Single changes in a nanobody against a FAS1-like dehydratase domain

The target is a FAS1-like dehydratase domain-containing protein from a Myxococcales bacterium.

Target sequence: MAKAEEFVGREYGPFTYHVGHEKIREYASATKNSHPWHHDEAAAEAVGGLMAPPMFAVIPTFKPVIACVSDEELEIDLAKLVHGEQEFQFHRPIRAGDKLITTGCMETVREKGPMYFVKIRTTTTDGDGEAVVTGLWNLVIRI

Starting nanobody, numbered sequentially along the chain: QVQLQESGGGLVQAGGSLRLSCAASGNNFKLRAMGWYRQAPGKEREFVAAISSQGTPEYADSVKGRFTISRDNAKNTVYLQMNSLKPEDTAVYYCASGGPQYWGQGTQVTVSS

All structures and binding effects here are predicted by computation, and none comes from a lab measurement.

Mutant 1. L to Y at position 31 is predicted to impair binding severely. In the starting design, our first baseline, this CDR1 leucine rests against target G9 and R10 while its backbone hydrogen-bonds to that of target E11. With tyrosine there is no reliable model of the complex. A rigid ring may fit poorly so close to the target's main chain.

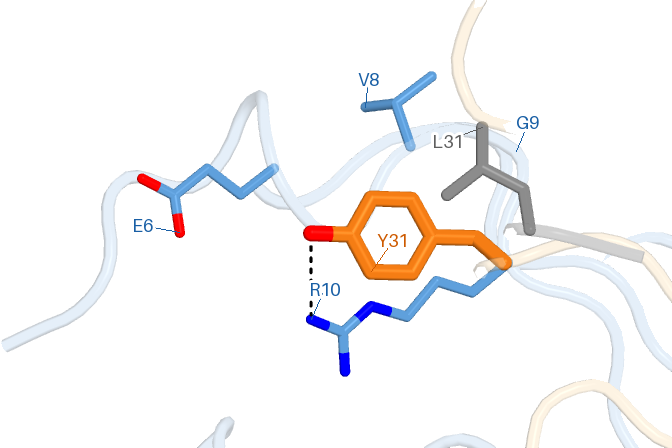
L to Y at position 31 near target E6, V8, G9 and R10, with the old side chain gray, the new one orange and the target's residues blue. The close-ups each come from a single predicted structure, whose polar contacts are dashed; the text follows the consensus of the predictions, so the two can differ.

Mutant 2. With Q to E at position 101, predicted binding is essentially unchanged. Neither side chain makes a lasting contact with the target from this CDR3 position, so the added charge probably has little to act on. The baseline keeps glutamine.

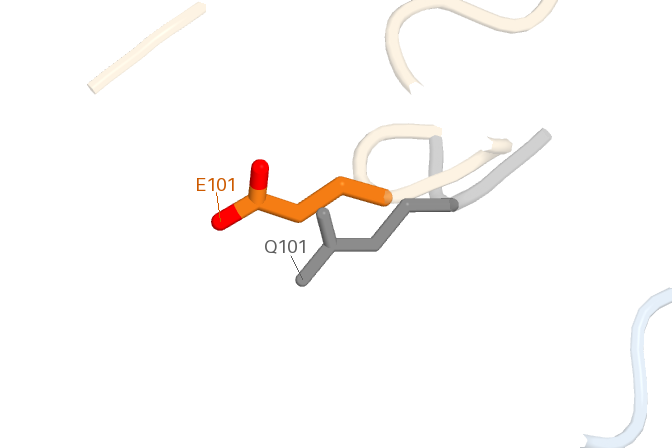
Q to E at position 101, with no target residue near enough to draw.

Mutant 3. S to R at position 52 makes the modelled interaction much weaker. The CDR2 serine only grazes target E11, Y12 and G13, and the arginine version has no dependable docking position. A positive charge near E11 sounds attractive, but there may be no room for a long side chain here.

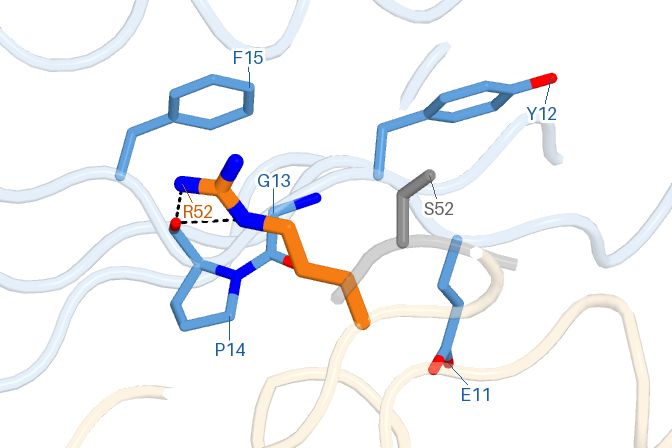
S to R at position 52, beside target residues E11 through F15.

Mutant 4. After P to E at position 100, predicted binding is sharply reduced. The CDR3 proline lies at the edge of contact with target I101, T125 and G129, whereas glutamate leaves the binding mode uncertain. A carboxylate is probably a poor neighbour for the nonpolar I101, since it would shed water without gaining a charged partner.

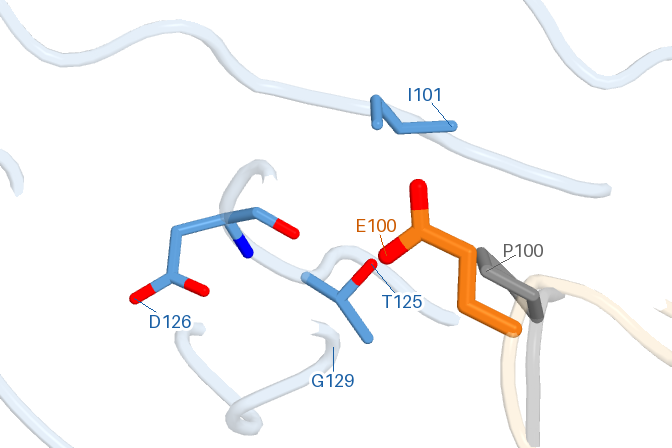
P to E at position 100, laid onto the baseline's pose, with target I101, T125, D126 and G129.

Mutant 5. L to W at position 31 is predicted to impair binding heavily. Leucine's fit against target G9 and R10 and its backbone bond to E11 give way to a complex that cannot be modelled with confidence. As with tyrosine, a bulky ring seems hard to fit while the two backbones stay paired.

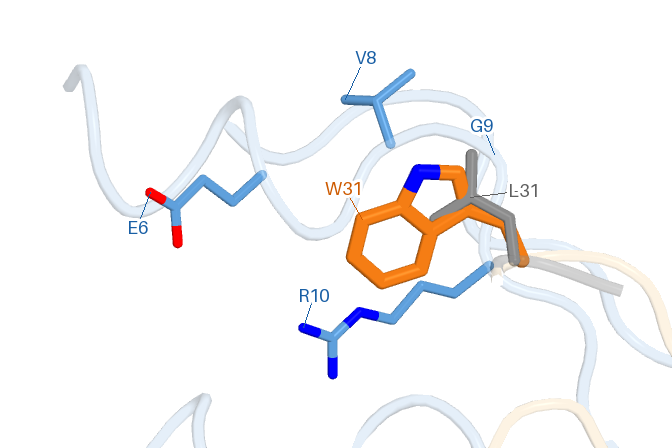
L to W at position 31, next to target E6, V8, G9 and R10.

Mutant 6. For S to H at position 52, the modelled interaction gets weaker, though by less than with arginine. Serine's light touch on target E11 to G13 is again replaced by an uncertain docking position. Both replacements are much larger than serine, which points to limited space.

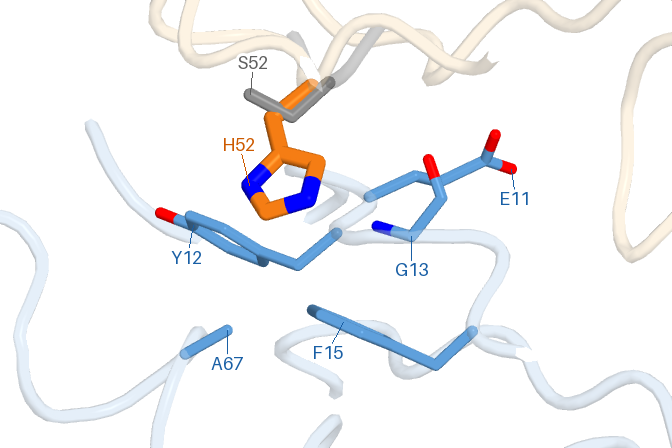
S to H at position 52, with target E11, Y12, G13, F15 and A67.

Mutant 7. S to R at position 53 leaves predicted binding greatly reduced. This CDR2 serine holds the main chain of target E11 through both its own backbone and its side chain. The mutant yields no trustworthy complex. Arginine cannot reproduce the hydroxyl's short reach, and nearby target R10 may repel it.

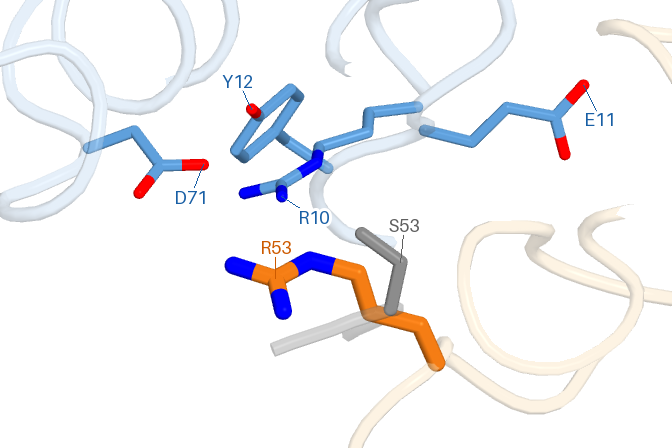
S to R at position 53, among target R10, E11, Y12 and D71.

Mutant 8. L to M at position 31 has no appreciable effect on predicted binding. Methionine lies against target G9 and R10 and keeps the backbone bond to E11, just as leucine does. A flexible, nonpolar chain of similar size apparently fits where rings do not. With nothing gained, leucine stays.

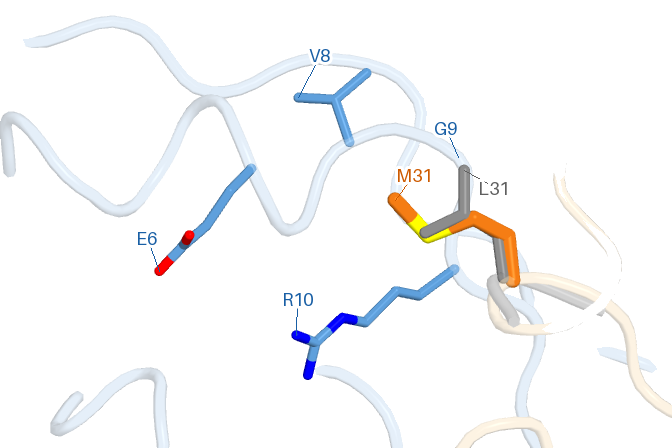
L to M at position 31, alongside target E6, V8, G9 and R10.

Mutant 9. With I to M at position 51, the modelled interaction stays about as strong. Both residues make only glancing contact with target G13 from CDR2. This side chain usually points into a nanobody's core, where one hydrophobic residue can often stand in for another. Isoleucine is kept.

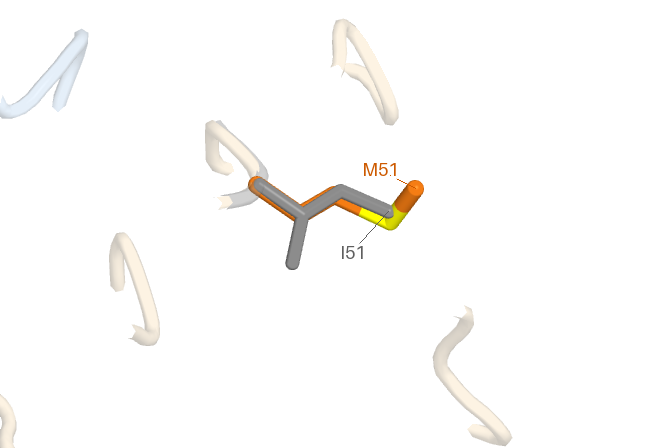
I to M at position 51, where no target residue is close enough to show.

Mutant 10. R to N at position 32 is predicted to impair binding by a wide margin. The CDR1 arginine only brushes target E11, yet without it the nanobody has no well-defined placement. So light a contact does not explain the loss. Arginine might supply longer-range attraction to E11 or support the shape of its own loop.

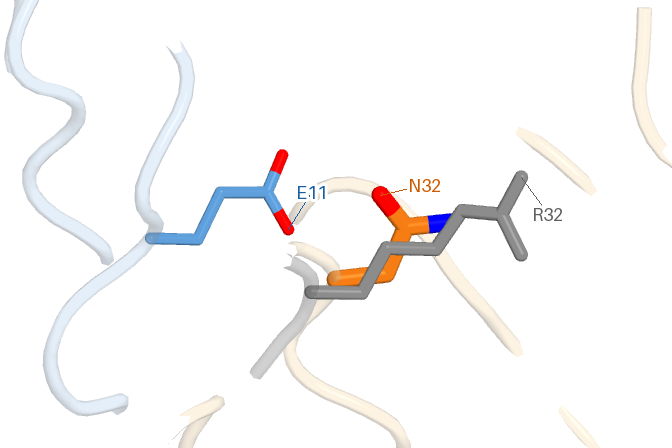
R to N at position 32, shown with target E11.

Mutant 11. G to A at position 99 is predicted to improve binding. The CDR3 glycine skims target I101, T103, T123 and T125, while alanine settles against T103 and T123. Threonines offer methyl groups as well as hydroxyls, so the added methyl plausibly fills a shallow gap among them. It may also make the loop less floppy. This mutant becomes the baseline.

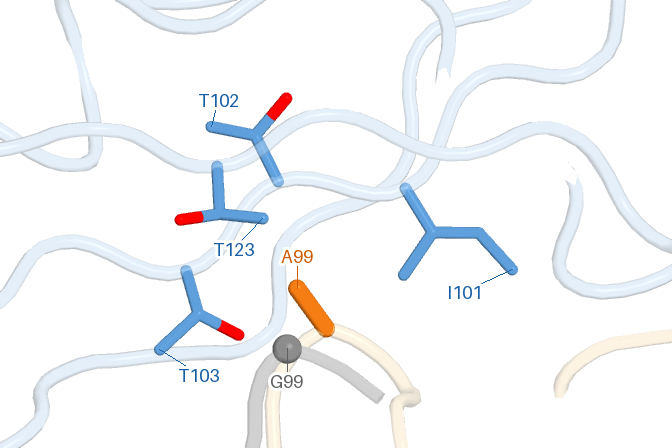
G to A at position 99, facing target I101, T102, T103 and T123.

Mutant 12. L to Y at position 31, now on the baseline carrying A99, again makes the modelled interaction far weaker. Leucine still contacts target G9, R10 and the E11 backbone, and tyrosine still gives no convincing complex. The better CDR3 contact does not appear to compensate for a ring in CDR1.

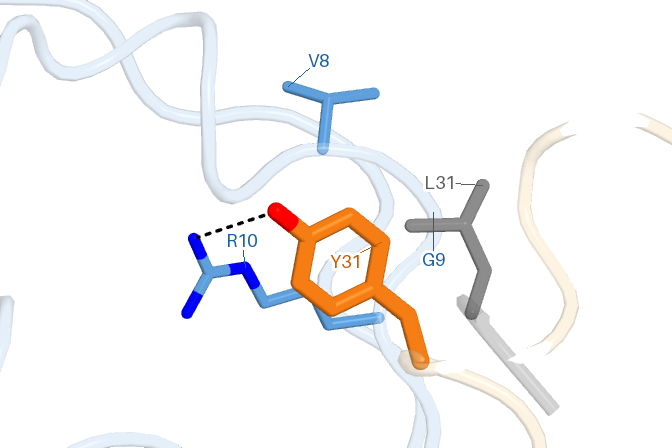
L to Y at position 31 in the A99 background, near target V8, G9 and R10.

Mutant 13. With G to D at position 98, predicted binding is strongly reduced. This CDR3 glycine sits just within reach of target E11 and T103, and the aspartate version cannot be placed reliably. Repulsion from E11 is a likely cause, though crowding or the loss of glycine's backbone freedom could also contribute.

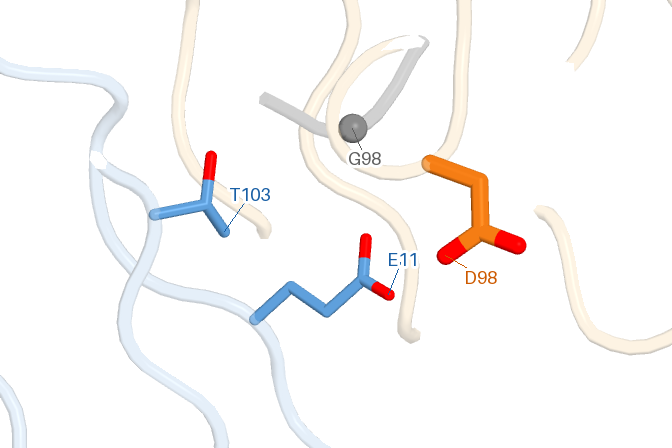
G to D at position 98, with target E11 and T103.

Mutant 14. A to S at position 50 is predicted to impair binding. The CDR2 alanine nestles against target P14. Serine keeps that contact and adds a hydrogen bond to the P14 backbone, so the contacts alone do not account for the result. Burying a hydroxyl beside a nonpolar proline ring may cost more than the new bond returns.

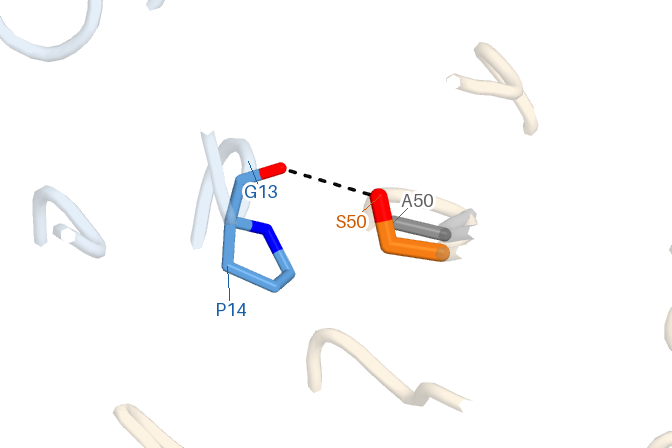
A to S at position 50, next to target G13 and P14.

Mutant 15. Following S to K at position 53, the modelled interaction gets much weaker. Serine's hydrogen bonds to the target E11 backbone give way to an unresolved binding mode. Lysine, like arginine, is long and positive, so a lost hydroxyl, crowding or repulsion from target R10 could explain either result.

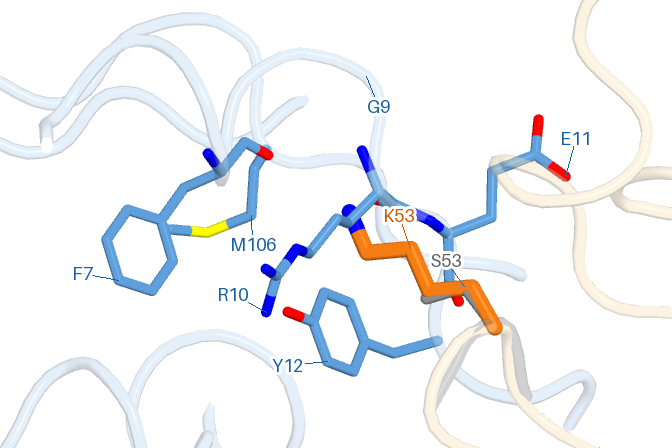
S to K at position 53, laid onto the baseline's pose, with target residues including R10, E11 and Y12.

Mutant 16. I to E at position 51 reduces predicted binding. Isoleucine has marginal contact with target G13, and glutamate has equally marginal contact with G13 and P14. Elsewhere, nanobody E58 stops resting on target F15. Since methionine is tolerated, a charge at this normally buried position probably unsettles CDR2, which would make the damage indirect.

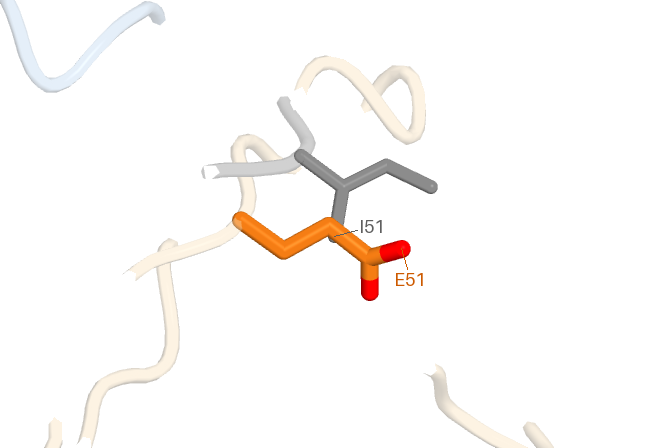
I to E at position 51, with no target residue in drawing range.

Mutant 17. With P to A at position 100, predicted binding is improved. In the baseline, proline only skirts target T125 and G129. Alanine sits against target I101, and neighbouring nanobody A99 gains contacts with I101 and T102. Removing the proline ring may let CDR3 settle closer. Glutamate also removes that ring but fares badly, so a small, nonpolar replacement seems to matter. This change is kept.

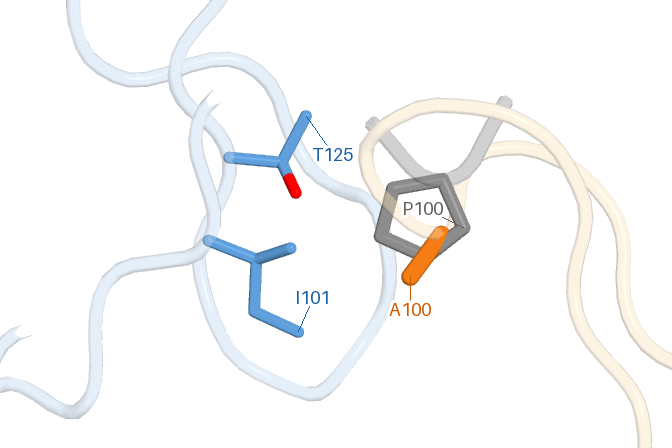
P to A at position 100, with target I101 and T125.

The best design overall combines G to A at position 99 with P to A at position 100, and its predicted binding is much stronger than that of the starting nanobody.

Final sequence: QVQLQESGGGLVQAGGSLRLSCAASGNNFKLRAMGWYRQAPGKEREFVAAISSQGTPEYADSVKGRFTISRDNAKNTVYLQMNSLKPEDTAVYYCASGAAQYWGQGTQVTVSS

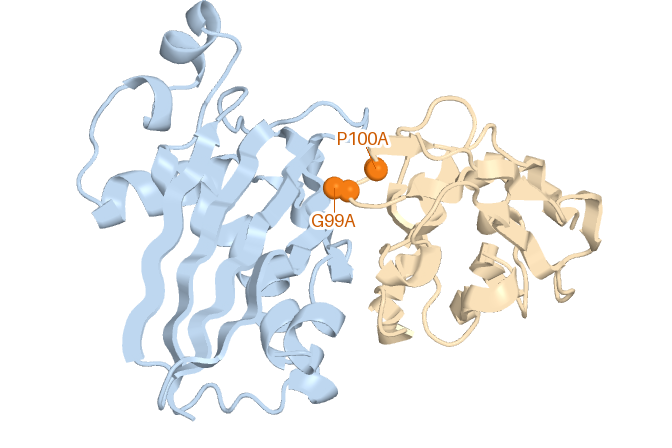
The whole final complex, with the target pale blue, the nanobody pale orange and the side chains that differ from the start as orange spheres.

For this target, the predictions favor a close fit along G9 to T16, with hydrogen bonds to its main chain. In the confidently modelled final complex, nanobody L31, A33 and S53 bond to target E11, and nanobody S52 pairs backbones with target G13. Position 31 suits leucine or methionine, 52 and 53 do best as serine, and 50 prefers alanine against target P14. Keep R32, G98 and a hydrophobic residue at 51 in support.

The second patch, around target I101, T102, T123 and T125, favors small nonpolar side chains. Nanobody A99 lies against the first three and hydrogen-bonds through its backbone to T125, while A100 and framework Y37 both rest on I101.

Several other nanobody residues contribute in the model, although no mutant tests them. Q54 contacts target R10 and Y12, F47 meets T16, E44 forms a salt bridge with K99, and E58 rests on F15 while forming a salt bridge with K63.

The predictions argue against aromatic rings at nanobody position 31, bulky residues at 52, long positive side chains at 53, a hydroxyl at 50, and acidic residues at 51, 98 or 100.